Fitting a minibinder to a bacterial multi-ubiquitin domain

A phenylalanine sits on a strand of this target, a bacterial multi-ubiquitin domain-containing protein, with a glycine on one side and a glutamine and proline on the other. Leucines on other strands add more oily surface, and loops bearing acidic residues border the site.

The target sequence is: MTDTEDERREIAELKHDAAELERDIEELEELIDLEEQAKAGQKPKKAKKYRLRIDKEKKVVEVHQMTGTQILALVNKAPDKYLLSMKVHGAGFQPVAPDQVVVFHVDHVERFQTLALDPSEG

The starting binder, a helical protein of 70 residues, is: GEEEEEERQARMAREFLEEVRRNPQFQEQMRRVFEALQRRGPSEVLSDLDPEDAAEYYQFMQIVMEYFAQ

The predicted pose of the binder on its target:
Amino acid sequence: MTDTEDERREIAELKHDAAELERDIEELEELIDLEEQAKAGQKPKKAKKYRLRIDKEKKVVEVHQMTGTQILALVNKAPDKYLLSMKVHGAGFQPVAPDQVVVFHVDHVERFQTLALDPSEG
Amino acid sequence: GEEEEEERQARMAREFLEEVRRNPQFQEQMRRVFEALQRRGPSEVLSDLDPEDAAEYYQFMQIVMEYFAQ
């Protein structure tokens, strides 16, 4: 074998490895909007990023799970003053405890709502 | 139809209430929701929601109210 033939074989192997990696990356969504996914009737999927709706705000996160406290923190709310609820598509709202973990590629989350405990907050 | 929807909602409510009975943290969150609803009133809370959410959030409020009324 010549050095040129060896080089061509190595390049072909790298192109094959790169193509496999590109397919694996293409299978991951870049960004999933949880509300849009749920309303389309799609199963939760893994993605690089998730867009969450919390009340009227939308937040993009690069994690696949968050606690209720962490979700409230995205909108600058503390769990001792605000309650968090999540709407599960097809089921309705349910509470999210401060230390409860919500997993965006498992739980069928559509959106989140906050509720102030004290009317003076409004 | 409406009978299928009512049966589905009733089943979901029973399943949710059983989850609450198993989990003291959910019971505490339900109590906090109940207290907030009594302090603020359901109409005030619903007025802060987008119209598309109001009906489903009202159903959640009814589940909470019924849980503590019994």
């Amino acid at each position: 074998m010549t050095d040129t033939e060896d080089e061509r074989r190595e390049i072909a192997e790298l192109k094959h490895d790169a193509a496999e990696l590109e397919r694996d990356i293409e299978e991951l969504e870049e960004l999933i909007d949880l509300e849009e996914q749920a309303k389309a009737g799609q199963k939760p999927k893994k993605a690089k990023k998730y867009r969450l709706r919390i009340d009227k705000e939308k937040k993009v996160v690069e994690v696949h799970q968050m606690t209720g406290t962490q979700i409230l923190a995205l909108v600058n709310k503390a769990p001792d003053k605000y309650l968090l609820s999540m709407k599960v598509h097809g089921a309705g709202f349910q509470p999210v405890a401060p230390d409860q973990v919500v997993v965006f590629h498992v739980d069928h989350v559509e959106r989140f709502q906050t509720l102030a405990l004290d009317p003076s907050e409004g | 139809g409406e009978e299928e929807e009512e049966e589905r909602q009733a089943r979901m409510a029973r399943e949710f209430l059983e989850e609450v009975r198993r989990n003291p943290q959910f019971q505490e969150q339900m109590r906090r929701v109940f207290e907030a609803l009594q302090r603020r009133g359901p109409s005030e809370v619903l007025s802060d929601l987008d119209p598309e959410d109001a009906a489903e959030y009202y159903q959640f409020m009814q589940i909470v109210m019924e849980y503590f009324a019994q």

All structures and outcomes here are computed, and none has been checked by experiment. A script picks the edits, and each variant is compared with the current lead, the best design so far. Residues numbered up to 70 below belong to the binder, and all higher numbers to the target.

The first variant is Val33Ile, in the binder's second helix, where valine rests against the target's Leu83. It scores level with the starting design, which remains the current lead. Isoleucine keeps Leu83 and also reaches Pro95, so there seems to be room for an extra carbon but little reward for it.

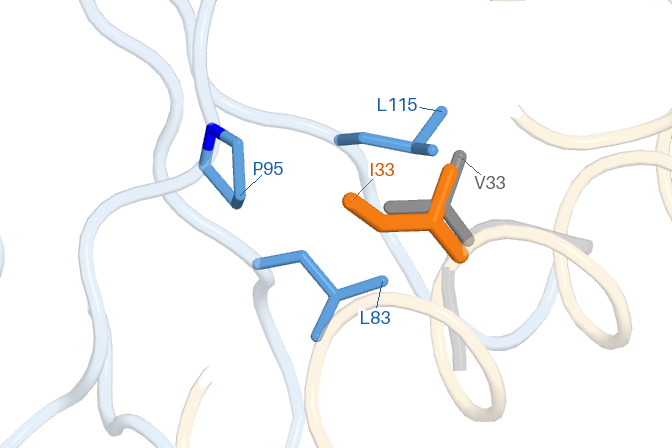
Val33Ile near Leu83, Pro95 and Leu115, with the old side chain in gray, the new one in orange and target residues in blue. In every panel, a dashed line is a polar contact in that particular model; the text follows the consensus of the predictions, so the two can differ.

Gln25Arg, Tyr57Trp and Phe60Leu come together. Gln25, in the second helix, hydrogen bonds to Asp99. In the fourth helix, Tyr57 touches Phe93, and Phe60 lies across Phe93, Gln94 and Pro95. The combination is computed to be unfavorable and is dropped. The binder cannot be placed reliably, and no single edit can be blamed.

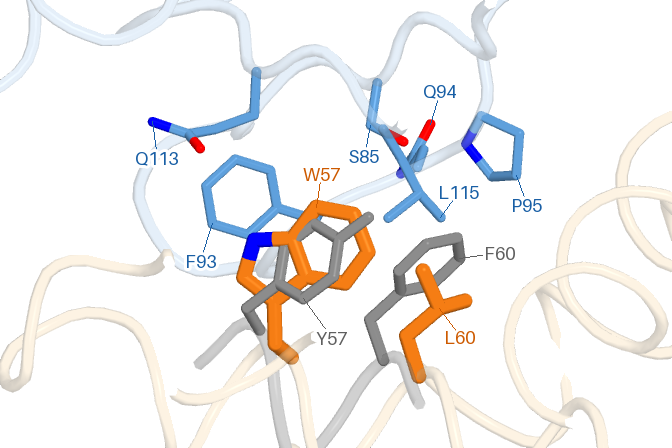
Tyr57Trp and Phe60Leu with the target's Ser85, Phe93, Gln94, Pro95, Gln113 and Leu115.

Tyr57Ile alone replaces the ring beside Phe93 with a branched aliphatic group. It scores below the current lead and is set aside. Its position on the target is uncertain, but the result suggests that oiliness alone cannot replace tyrosine, which also carries a hydroxyl.

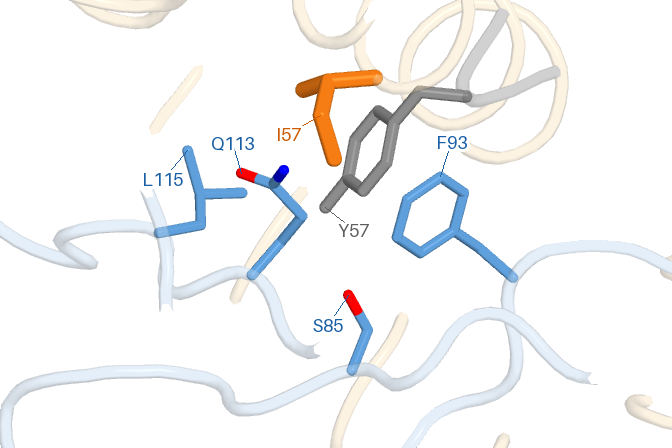
Tyr57Ile beside Ser85, Phe93, Gln113 and Leu115.

Ala36Met lengthens a second-helix side chain that touches Leu115 and Leu117. The modelled interface improves, and this variant becomes the current lead. Methionine keeps both leucines and adds Leu83, while the binder's Asp48 and Leu49 come against Leu115. A flexible, nonpolar chain probably fills space among the leucines that alanine leaves empty.

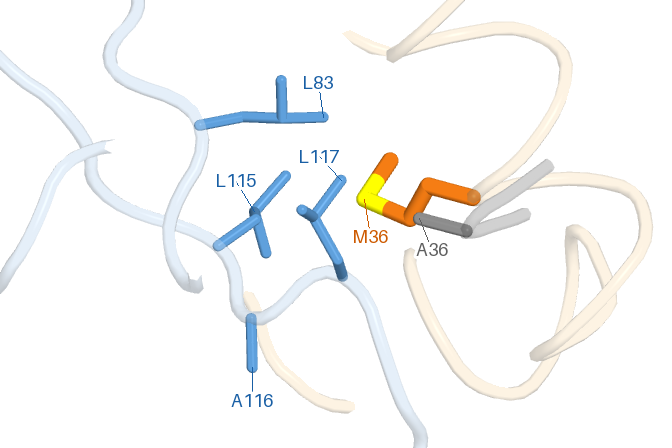
Ala36Met among Leu83, Leu115, Ala116 and Leu117.

Leu49Trp changes the loop before the fourth helix, where leucine meets Gln113 and Leu115. The edit is computed to be strongly unfavorable, so leucine stays. No dependable binding arrangement emerges, perhaps because the rigid double ring is too large for this spot.

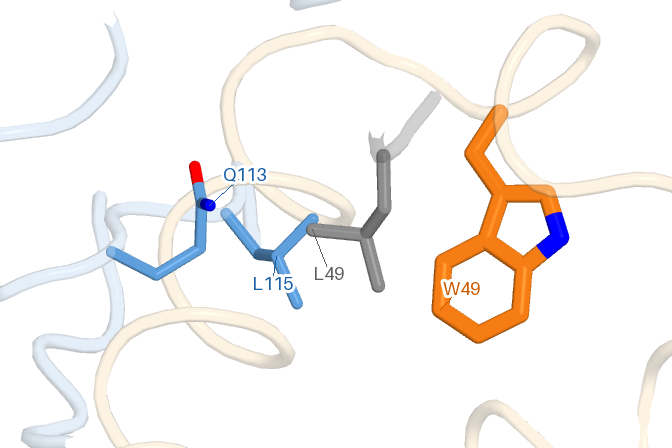
Leu49Trp overlaid on the earlier pose, with Gln113 and Leu115.

Next is Arg40Val, in the second helix. The arginine hydrogen bonds to the backbone of Ala116 and lies along Asp118 and Pro119. This variant falls far below the current lead and is discarded. Its placement is unresolved, but valine has no polar tip and little reach, which would plausibly loosen the hold on this acidic loop.

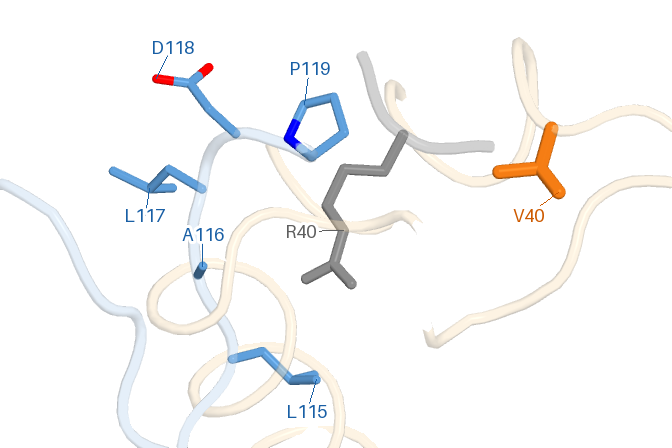
Arg40Val overlaid on the earlier pose, with the target stretch from Leu115 to Pro119.

Glu35Ser removes a charge from a second-helix position that has no consistent contact with the target. The modelled interface improves greatly, making this the current lead. Serine makes no lasting contact either, but the binder shifts: Asn23 gains a hydrogen bond to Asp99 and Glu19 approaches Ala97 and Asp99, while Phe26 leaves Gln100. Less repulsion from the target's acidic tail may contribute, though the contacts do not establish a cause.

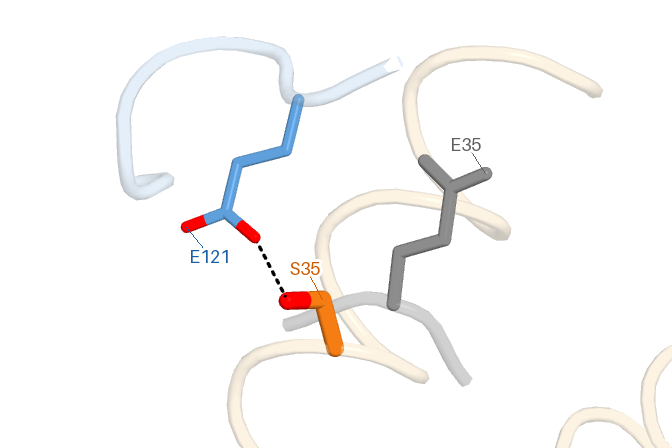
Glu35Ser and the target's Glu121.

Leu49Trp is now applied to the shifted binder, whose leucine touches only Gln113. It scores far below the current lead and is not kept. The complex is again poorly defined, suggesting that the shift has made no room for tryptophan.

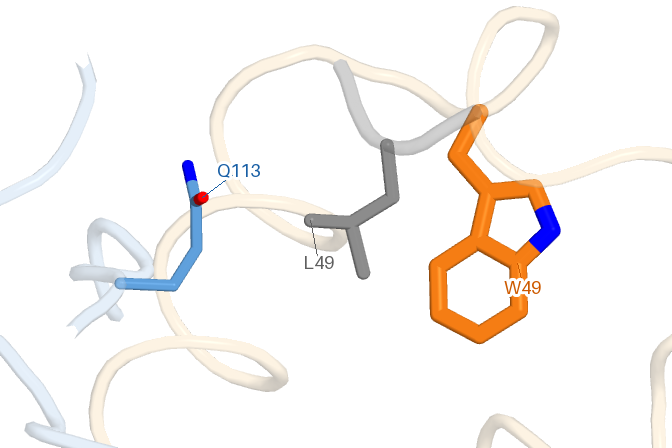
Leu49Trp overlaid on the earlier pose, next to Gln113.

Phe60Gln puts a polar amide in place of the ring that covers Phe93, Gln94 and Pro95. The modelled interface deteriorates sharply, and phenylalanine stays. Glutamine only grazes Phe93 and Gln94, and the binder's Met12 loses Ala91. The ring and proline on this part of the target probably need a broad nonpolar partner.

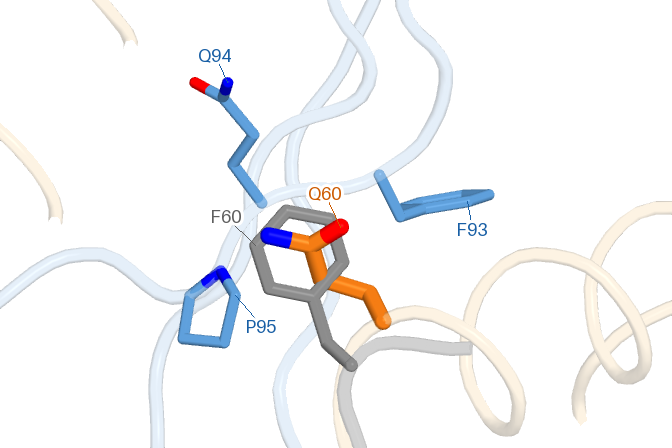
Phe60Gln opposite Phe93, Gln94 and Pro95.

Phe60Tyr keeps the ring over those same residues and adds a hydroxyl. This is computed to be highly unfavorable and is rejected. With no trustworthy placement to inspect, one guess is that the hydroxyl would be crowded or buried without a partner. Both substitutions point to a preference for an entirely nonpolar ring.

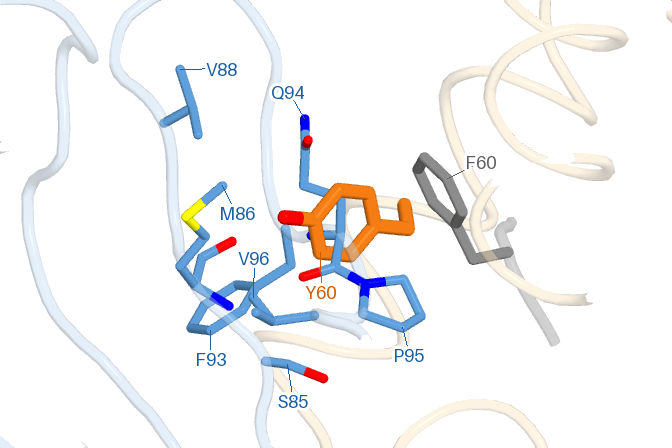
Phe60Tyr overlaid on the earlier pose, with Ser85, Met86, Val88 and Phe93 through Val96.

Glu28Asp shortens an acid in the second helix that hydrogen bonds to Ser120. The result is essentially a tie, and the current lead stands. Aspartate makes the same bond, so either length appears to serve, although Phe60 slips off Phe93.

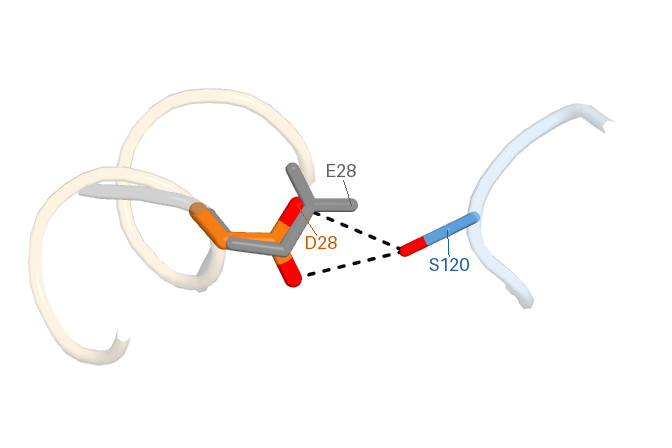
Glu28Asp beside Ser120.

In the first helix, Met12Phe replaces a flexible side chain that touches Ala91. The edit is computed to be favorable and joins the current lead. The ring settles against Gln94 instead. Elsewhere, the binder's Glu56 forms a backbone-to-backbone hydrogen bond with Phe93, Phe60 reaches Leu83, and Tyr57 trades a hydrogen bond to Ser85 for contact with Gln113. The new ring may help seat the fourth helix against the target's strand.

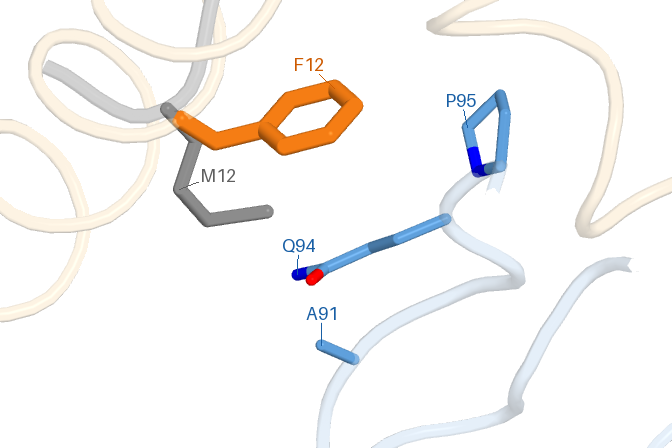
Met12Phe near Ala91, Gln94 and Pro95.

One variant combines Phe16Ala, Tyr57Phe and Phe60Gln. Phe16, in the first helix, touches Pro95; Tyr57 meets Ser85, Phe93 and Gln113; and Phe60 lies on Leu83 and Pro95. It scores far below the current lead and goes no further. The binder moves, Ala16 scarcely reaches Gln94, Phe57 meets Leu83, Ser85 and Phe93, and Gln60 touches only Gln94. The backbone bond to Phe93 disappears. Taking rings away from Pro95 is a likely cost, consistent with Phe60Gln alone, but the edits cannot be separated here.

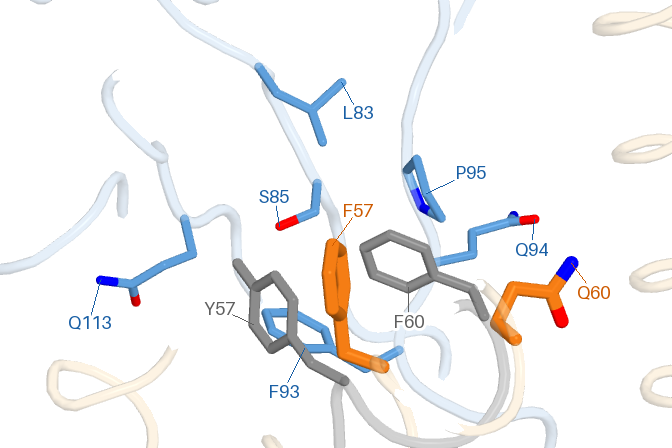
Tyr57Phe and Phe60Gln with Leu83, Ser85, Phe93, Gln94, Pro95 and Gln113.

Tyr57Phe by itself removes just the hydroxyl from the residue touching Ser85, Phe93 and Gln113. The modelled interface deteriorates, so the edit is left behind. The ring now contacts Leu83 and Pro95, Phe60 loses Leu83, and Glu56 loses its backbone bond to Phe93. The hydroxyl may keep this side chain facing the polar serine and glutamine, out of Phe60's way.

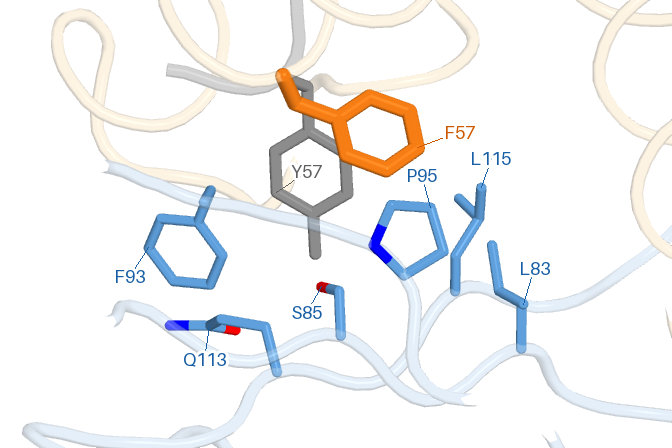
Tyr57Phe among Leu83, Ser85, Phe93, Pro95, Gln113 and Leu115.

Leu49Trp is tried with Phe12 in place, the leucine still resting on Gln113. It is computed to be very unfavorable, and the current lead is unchanged. The binder again finds no clear seat. The same result in three backgrounds suggests a local problem with bulk.

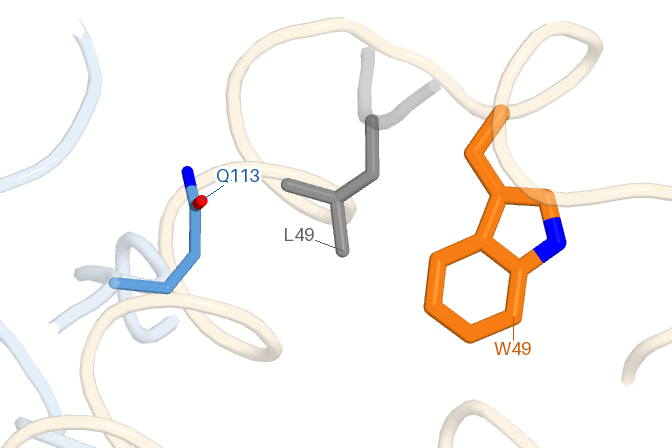
Leu49Trp and Gln113, with the variant overlaid on the earlier pose.

Phe26Tyr adds a hydroxyl to a second-helix ring that lies over Pro95, Ala97 and Pro98. The variant scores below the current lead and is not adopted. Tyrosine touches and hydrogen bonds to Gln100 instead, the binder shifts, and Asn23 loses its bond to Asp99. The new hydrogen bond apparently does not repay leaving the nonpolar patch.

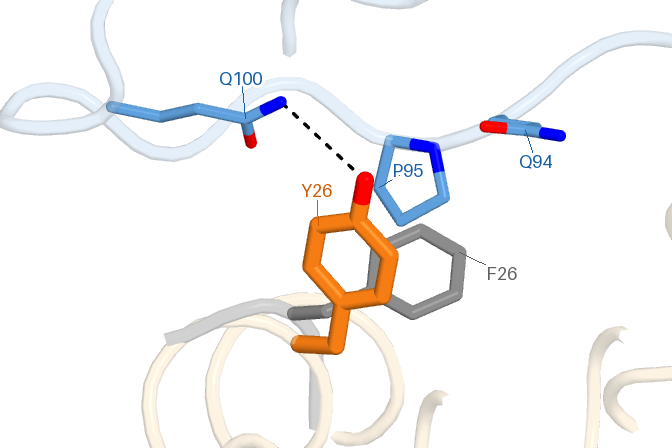
Phe26Tyr with Gln94, Pro95 and Gln100, the old binder overlaid on the new pose.

Asn23Leu alters the loop between the first two helices, where asparagine hydrogen bonds to Asp99. The modelled interface deteriorates badly, and asparagine is retained. Leucine finds no stable partner, the binder moves, and Phe12 parts from Gln94. Leucine's side chain cannot donate a hydrogen bond, so a polar anchor is probably lost, and the loop's shape may suffer too.

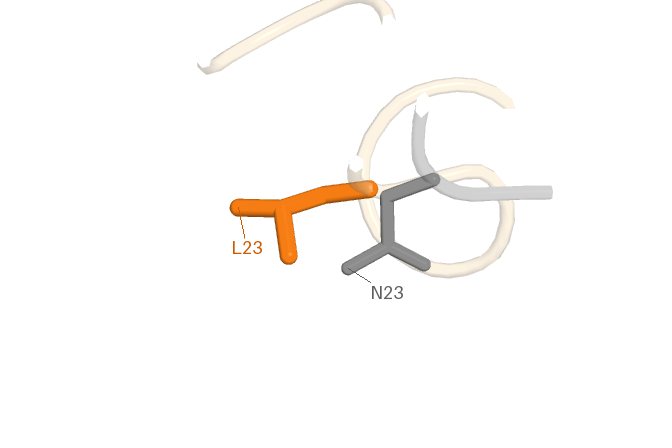
Asn23Leu with the old binder overlaid on the new pose, and no target residue near enough to draw.

Gln25Ile, Glu56Tyr and Tyr57Thr arrive as a set. Gln25 touches Pro98. Glu56 forms a salt bridge with Lys87, contacts Gly92 and Phe93, and bonds to the Phe93 backbone, while Tyr57 meets Ser85, Phe93 and Gln113. The set is computed to be favorable, and all three edits enter the current lead.

Ile25 stays on Pro98. Tyr56 gives up the salt bridge but spreads over Lys87, Ala91, Gly92 and Phe93, keeping the backbone bond, and Thr57 hydrogen bonds to Gln113. Plausibly the ring at 56 takes over covering Phe93, while threonine supplies the hydroxyl that isoleucine and phenylalanine lack at 57. None of these edits is tested alone, so the credit is shared.

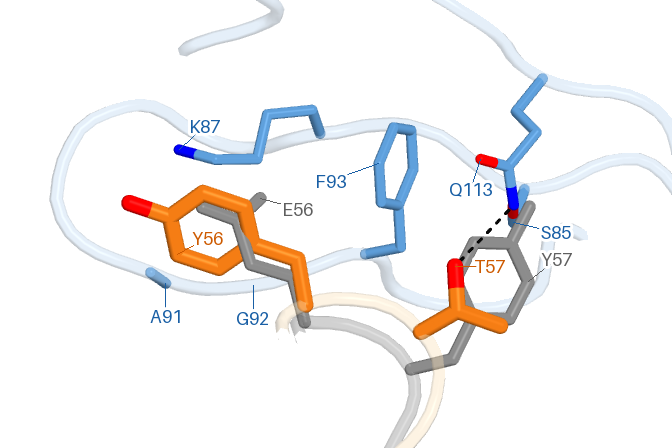
Glu56Tyr and Tyr57Thr with Ser85, Lys87, Ala91, Gly92, Phe93 and Gln113.

Glu19Arg reverses the charge of a first-helix residue that sits close to the similarly negative Asp99. The variant scores far below the current lead and is dropped. Arginine lies against Gln100 without forming a salt bridge to Asp99, and Phe26 gains contact with Val96 and Pro98. These contacts do not explain so large a loss.

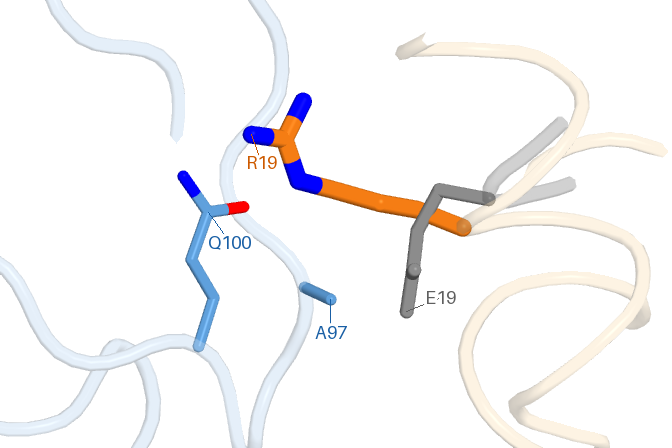
Glu19Arg near Ala97 and Gln100.

The best design overall carries Met12Phe, Gln25Ile, Glu35Ser, Ala36Met, Glu56Tyr and Tyr57Thr. It scores far above the starting binder, and its interface is predicted with confidence.

Its sequence is: GEEEEEERQARFAREFLEEVRRNPIFQEQMRRVFSMLQRRGPSEVLSDLDPEDAAYTYQFMQIVMEYFAQ

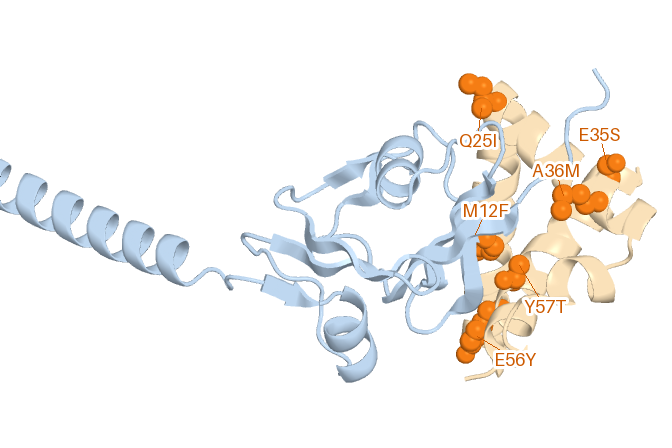
The final complex, with the target in pale blue, the binder in pale orange and the side chains that differ from the start as orange spheres.

The predictions favor a binder that covers the target's Leu83, Phe93 and Pro95 with nonpolar side chains. Phenylalanine suits binder positions 60 and 26, with Phe16 also on Pro95 and Phe12 against Gln94. Methionine suits position 36, near Leu117, and leucine suits 49, against Gln113. Tyr56 along the Phe93 strand, Thr57 toward Gln113 and Ile25 on Pro98 are favored as a group.

Around that core, the models favor polar partners for the acidic loops, with Asn23 for Asp99 and Arg40 for Asp118, and serine over glutamate at 35. They disfavor tryptophan at 49, tyrosine at 26 or 60, glutamine at 60, purely nonpolar residues at 23, 40 or 57, and arginine at 19, despite the acid nearby.